The target is a GIY-YIG domain-containing protein from Flavobacteriales, possibly a single domain of the full protein. Its binding site combines a helical face with an adjoining stretch of loop.

Target sequence: MNNRGSIELGIFDLQITNNQILEIRNSADSVLIPKFKYPFSGSQFKIYLLTDHENVLYIGTTKNSIKNRLRYGLLASGKNGYHGYKWKSQPTIKLHVWCFEGLDKEKIENIEAEFVYLIRKETGKWPIYQNEIHFNNLFDNQGEEIAESLYKQIQYI

Starting design, an 84-residue minibinder: SRRNKRAARRIAEVIKKYAPGVSEDRAEMYREFLEQKLENGLTAREAAQIAIAILKSSGAYARLSEEQIKEMEEDFEEVIKKFG

A model of the two together, with the target as the first chain:
Amino acid sequence: MNNRGSIELGIFDLQITNNQILEIRNSADSVLIPKFKYPFSGSQFKIYLLTDHENVLYIGTTKNSIKNRLRYGLLASGKNGYHGYKWKSQPTIKLHVWCFEGLDKEKIENIEAEFVYLIRKETGKWPIYQNEIHFNNLFDNQGEEIAESLYKQIQYI
Amino acid sequence: SRRNKRAARRIAEVIKKYAPGVSEDRAEMYREFLEQKLENGLTAREAAQIAIAILKSSGAYARLSEEQIKEMEEDFEEVIKKFG
């Protein structure tokens, strides 16, 4: 994880009721927190991973605070063609968020694509609710190396 | 189904045509992903739209001429017309 950029990982356990996040816990110590803190509340590029106890459910990217990104997905009604997250009926979800510094959008999307590929390759399953993948044809091994480091950090519920 | 396998193969062939640096392993991964989505109820149009979004986000459009982009989109429309 040591290149010109830095990557900060947060792992959280979410309780979801009525399409809203009821509780957020720091996964390491199970301590209830009232909200996400910086950098997860910030505008850095983020890759996020949603899991249940056995499966990768979804991988996405955002520059929004992770709260706003998840809220948008949970509250979507389909009015503008966006139906929200298919996992939103799940009561307990583990969230990994990697916040990136020093990488542009193209590189983050390359890492996401390599990460989705690596999930399928290593687990035998695509993320259950994944509807899109980015196509990496840039011939750059850095994205693969970073995605491998993200994969090694995954914790399941 | 055989129909979904054929649609996924045709869409992946269009991806390979317009992103020739993609390895065979990557192309097979995209074919498998698209077949899974078709088996789960996506239409050929929705699958082609996924492929177009992948190509746009990968930077392939920056490498293609305006003529090649038009040809690629026509190739996807041909698949959509055939597999609906």

The target's helical face presents Tyr117 among the charged Glu114, Arg120 and Glu144, while its loops expose the hydrophobic Trp126, Ile133 and Phe135. The starting binder meets them mainly with helix 2, helped by helix 3 and a loop. All structures are computed, and every effect comes from comparing predicted interfaces rather than from measurement.

## Trial 1: V22I+R26K

V22I+R26K ranks about level with the starting design, which remains the current lead. The binder settles differently, and its loop residue 22 moves from the target's Phe135 to Leu138. Like the arginine it replaces, Lys26 pairs with the target's Glu114 and rests against Tyr117, but it trades the Glu144 salt bridge for a hydrogen bond to the Asn137 backbone. Gains and losses may cancel.

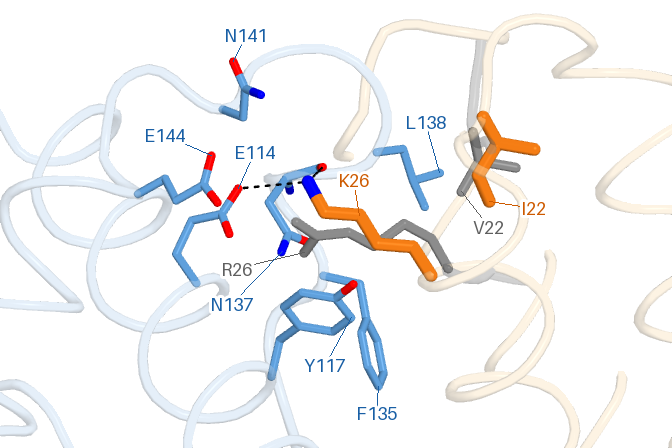
V22I+R26K with target Glu114, Tyr117, Phe135, Asn137, Leu138 and Glu144; old side chains are gray, new ones orange and target residues blue. Dashes in these pictures mark polar contacts in a single prediction; the discussion ignores those that don't recur across predictions.

## Trial 2: R26H

With R26H, computed binding goes down. The binder's Arg26 reaches both Glu114 and Glu144 on the target, whereas the variant cannot be placed reliably. Histidine is shorter and mostly uncharged, so it probably cannot maintain those salt bridges.

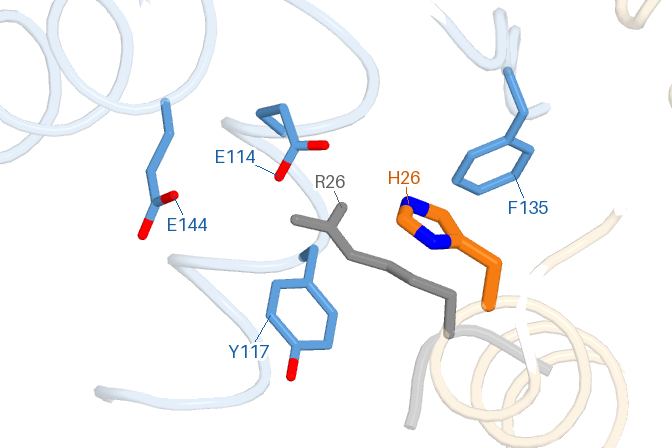
R26H beside target Glu114, Tyr117, Phe135 and Glu144.

## Trial 3: F33L

F33L is a poorer predicted binder, and its position on the target is uncertain. The ring of the binder's Phe33 lies against the target's Trp126 and the loop from Gln130 to Ile133. Leucine is also hydrophobic, but likely lacks the broad, flat surface needed to cover this patch.

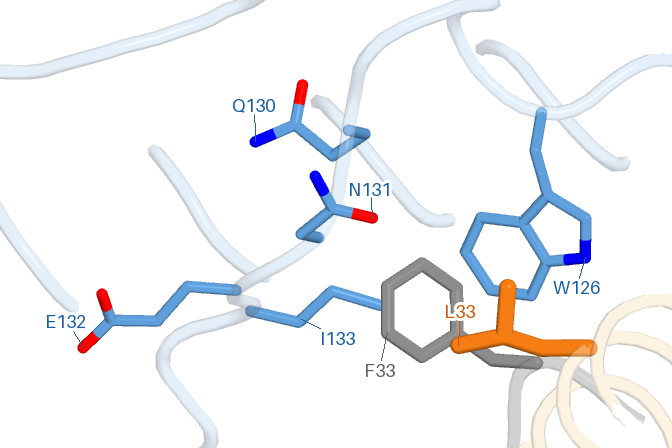
F33L with target Trp126 and Gln130 through Ile133.

## Trial 4: R26I+M29L

R26I+M29L underperforms in silico, yielding no dependable model of the complex. Isoleucine removes the positive charge facing the target's Glu114 and Glu144, while leucine puts a branched side chain where the binder's flexible Met29 meets Tyr117 and Trp126. The lost charge would fit the R26H result, but either replacement could contribute.

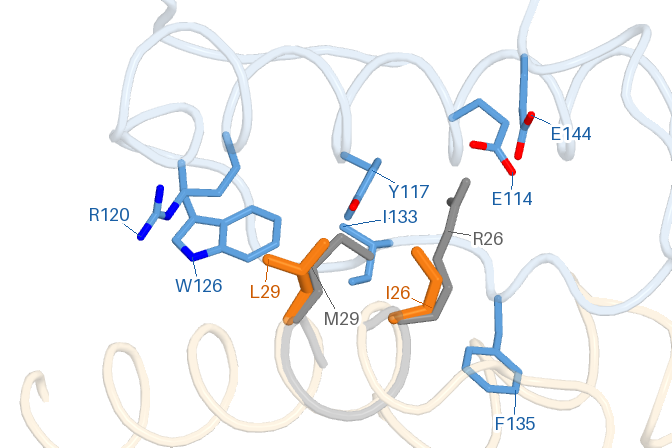
R26I+M29L laid onto the earlier design's pose, with target Glu114, Tyr117, Arg120, Trp126, Ile133, Phe135 and Glu144.

## Trial 5: I11M+Q36H

I11M+Q36H ranks far better and becomes the current lead. Binder residue 11, in helix 1, has no consistent target contact before or after. His36 leans on the target's Trp126 as glutamine did, and its ring may suit the indole better. Elsewhere, the binder's Gly21 and Ser23 gain hydrogen bonds to the target's Asn137. Neither replacement can be credited alone, and the local contacts do little to explain so large a gain.

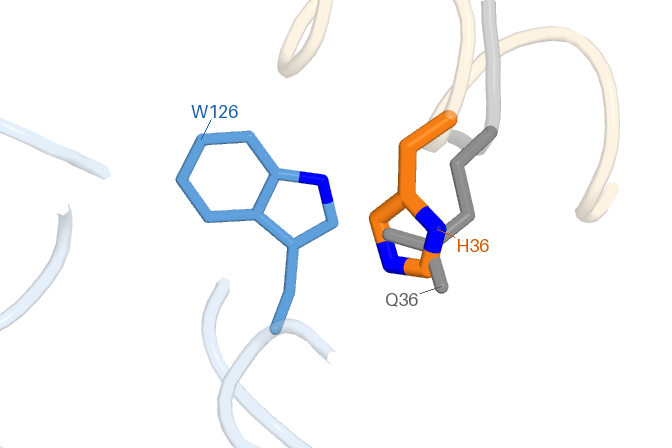
Q36H next to target Trp126.

## Trial 6: M29F

Computed binding goes up with M29F, which is carried forward. In the current lead, the binder's Met29 touches the target's Tyr117 and Asn136. Phe29 instead nestles among Val116, Tyr117, Arg120, Trp126 and Ile133, suggesting that a large ring fills the space between the target's helix and loop more completely.

The binder also repositions. Its Ala19 and Val22 leave the target's Phe135 and its Gly21 loses the bond to Asn137, while its Phe33 gains contact with Phe135 and its Lys56 with Asn137.

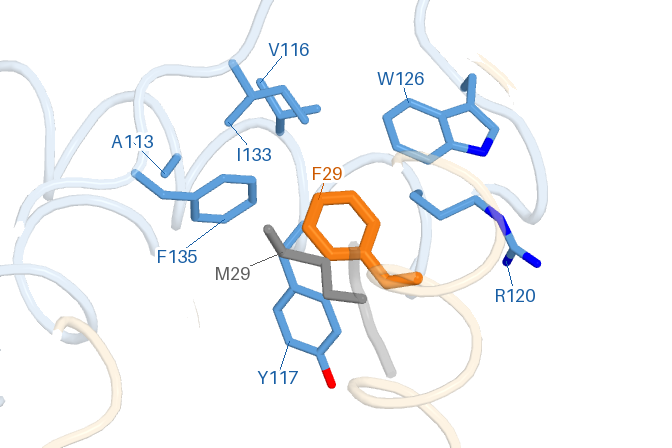
M29F among target Ala113, Val116, Tyr117, Arg120, Trp126, Ile133 and Phe135.

## Trial 7: I54F

I54F is a much poorer predicted binder. Ile54, in the binder's helix 3, sits against the target's Phe135, and with phenylalanine there the prediction finds no convincing arrangement. The extra bulk may crowd Phe135 or disturb the binder's own helix packing.

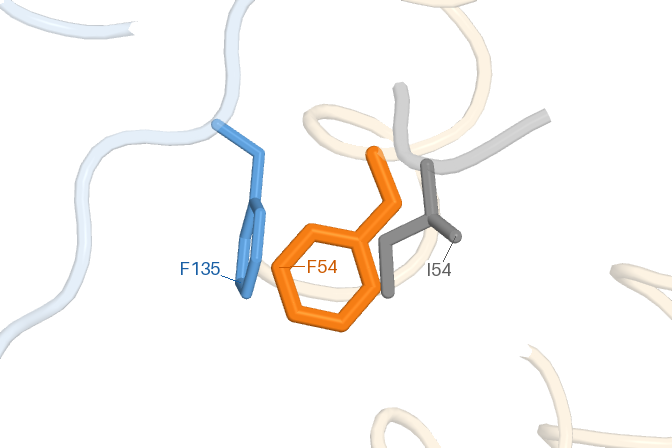
I54F beside target Phe135.

## Trial 8: K37Y+I50E+I54Y

K37Y+I50E+I54Y underperforms by a wide margin in silico, leaving the binding mode unresolved. In the current lead, the binder's Lys37 donates a hydrogen bond to the backbone of the target's Asn131, Ile50 grazes Phe135, and Ile54 rests on that same ring. The variant removes the lysine and puts a charge and a bulky aromatic near Phe135. Tyr54 may repeat the trouble with Phe54, though the effects cannot be separated.

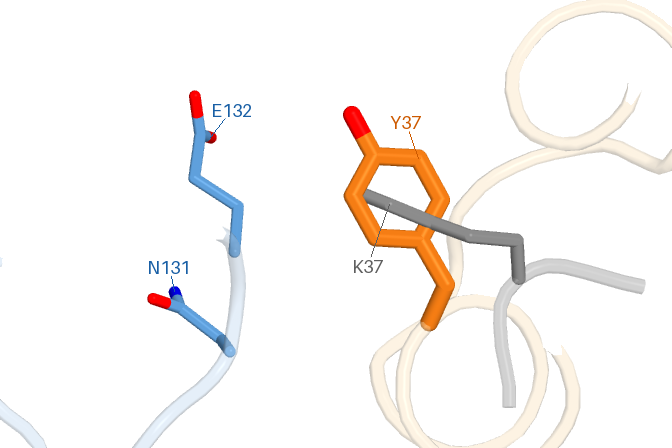
K37Y with target Asn131 and Glu132.

## Trial 9: D25A+I54V

Computed binding falls sharply with D25A+I54V. The binder's Asp25 only skims the target's Tyr117 and Lys121, and alanine retains just the slight Tyr117 contact. Val54 still meets the target's Phe135, but the binder moves and its Lys56 leaves Asn137. Valine may fill the space less well than isoleucine, or the lost negative charge may matter more than its sparse contacts suggest.

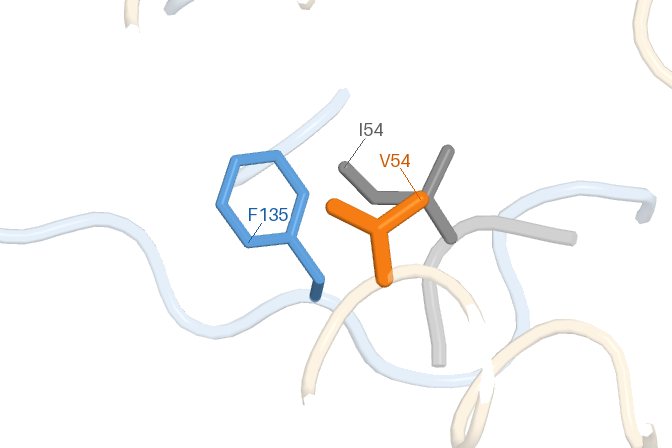
I54V against target Phe135.

## Trial 10: E32K+F33V

E32K+F33V ranks far worse, with no trustworthy placement on the target. The binder's Glu32 forms a salt bridge with the target's Arg120 and a hydrogen bond with Trp126, so lysine would bring like charges together. Valine also removes the ring with which the binder's Phe33 covers the target's Trp126, Glu132, Ile133 and Phe135. Both are plausible causes.

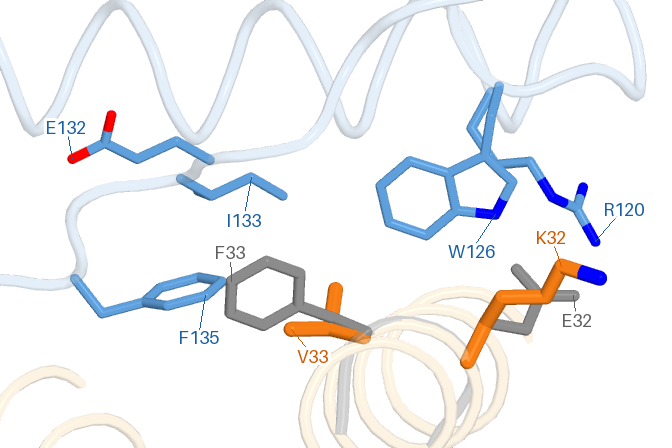
E32K+F33V laid onto the earlier design's pose, with target Arg120, Trp126, Glu132, Ile133 and Phe135.

## Trial 11: E28A+E32D+S58K

E28A+E32D+S58K gives a far poorer predicted binder. Binder residues 28 and 58 remain at the fringe, near the target's Arg120 and Phe139 respectively. Asp32 keeps the salt bridge to Arg120, but the shorter side chain loses the hydrogen bond to Trp126. The binder's Arg31 now lies close to the like-charged Arg120, and its Lys56 loses Asn137. Charge at position 32 may be insufficient without glutamate's reach, although the other replacements could share the blame.

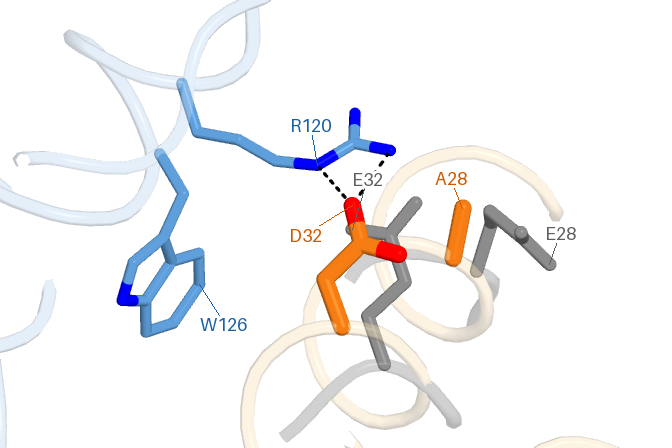
E28A+E32D with target Arg120 and Trp126.

## Trial 12: R26K+A48V+S58V

R26K+A48V+S58V outperforms the current lead in silico and takes its place. In that lead, the binder's Arg26 pairs only with the target's Glu114; Lys26 reaches Glu144 as well and keeps the Tyr117 contact. In helix 3, residue 48 stays off the interface, residue 58 still just brushes the target's Phe139, and Ile50 closes onto Phe135. Lysine brought no net gain alongside V22I in trial 1, so the benefit may depend on the changed pose or come from the valines.

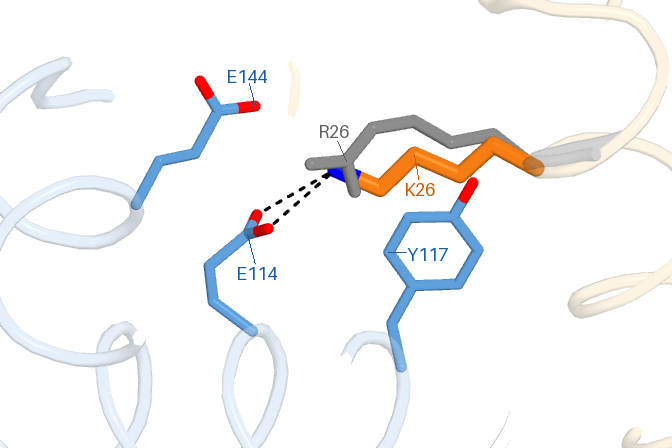
R26K with target Glu114, Tyr117 and Glu144.

## Trial 13: D25R

D25R sends computed binding steeply down. In the current lead, the binder's Asp25 now hydrogen-bonds to the target's Tyr117 and pairs with Arg120. Arg25 instead pairs with Glu114 and Glu144, and the binder changes position. Despite some new contacts, its Lys26 loses Tyr117, its Glu32 loses the hydrogen bond to Trp126, and its Lys37 loses a salt bridge to Glu132. The new salt bridges apparently cannot repay that disruption.

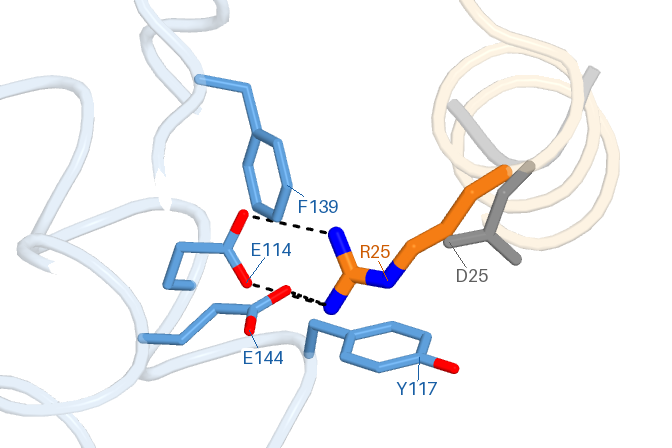
D25R with target Glu114, Tyr117, Phe139 and Glu144, the old binder laid onto the new pose.

## Trial 14: E32M+F33R+K56S

E32M+F33R+K56S ranks much worse, and the complex is too uncertain to read new contacts from. Methionine cannot reproduce the salt bridge from the binder's Glu32 to the target's Arg120. Arginine brings a charge to the largely hydrophobic patch under the binder's Phe33, and serine is probably too short to reach the target's Asn137 as Lys56 does. Any of these could account for the drop.

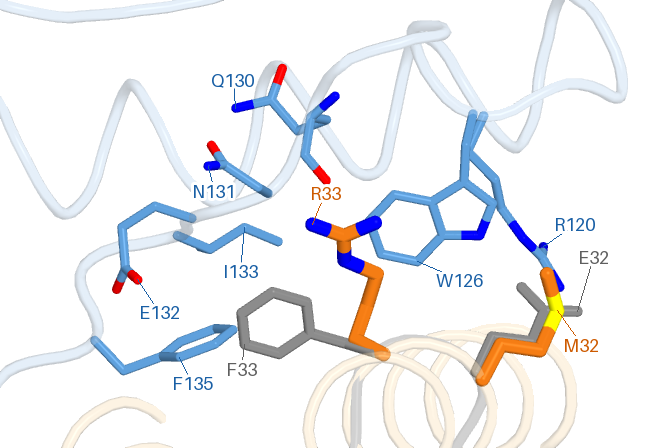
E32M+F33R laid onto the earlier design's pose, with target Arg120, Trp126, Gln130 through Ile133, and Phe135.

## Trial 15: E32Q

E32Q strongly underperforms in silico. The binder's Gln32 still lies against the target's Trp126 but no longer hydrogen-bonds to it, and the salt bridge to Arg120 becomes a neutral hydrogen bond. The binder's Asp25 also loses its salt bridge to Arg120. Because glutamine is nearly the same size as glutamate, this single replacement points to the carboxylate itself as important.

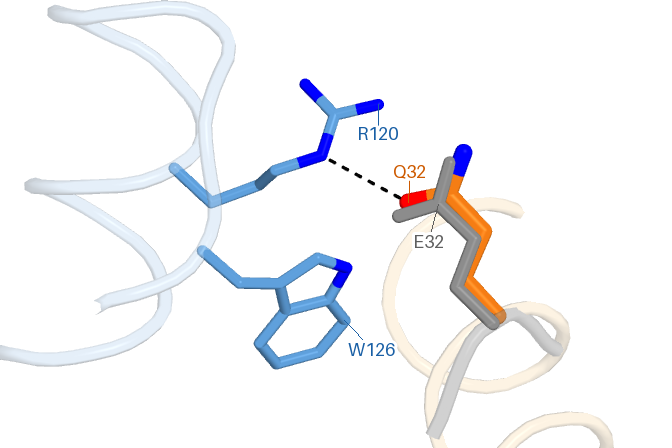
E32Q beside target Arg120 and Trp126.

## The resulting design

The best design overall comes from trial 12 and carries I11M+R26K+M29F+Q36H+A48V+S58V. It ranks far better than the start, and its interface is predicted with confidence.

Final sequence: SRRNKRAARRMAEVIKKYAPGVSEDKAEFYREFLEHKLENGLTAREAVQIAIAILKSVGAYARLSEEQIKEMEEDFEEVIKKFG

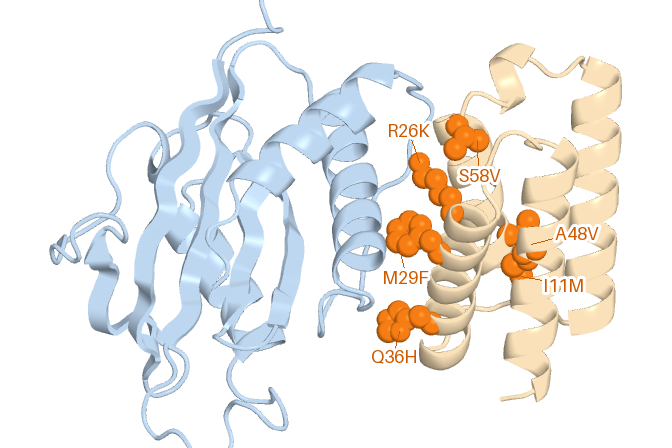
The whole final complex, with the target pale blue, the binder pale orange and side chains that differ from the start as orange spheres.

## What the target wants

The predictions favor an aromatic center on binder helix 2, with Phe29 between the target's Tyr117, Trp126 and Ile133, and Phe33 spanning Trp126 and the loop through Phe135. Around it they favor matched charges: glutamate at 32 and aspartate at 25 facing the target's Arg120, and lysine or arginine at 26 facing Glu114 and Glu144. The binder's Lys37 adds links to the target's Asn131 and Glu132.

On helix 3, the modelled interface surrounds the target's Phe135 with Ile50, Ala53, Ile54 and Ser57, and isoleucine is the best residue tried at 54. Met11 with His36 is favored as a pair, but their separate contributions are unknown, as are those of Val48 and Val58.

The predictions argue against neutralizing position 32, making 25 positive, putting a short or uncharged side chain at 26, removing the ring at 33, or adding aromatic bulk at 54.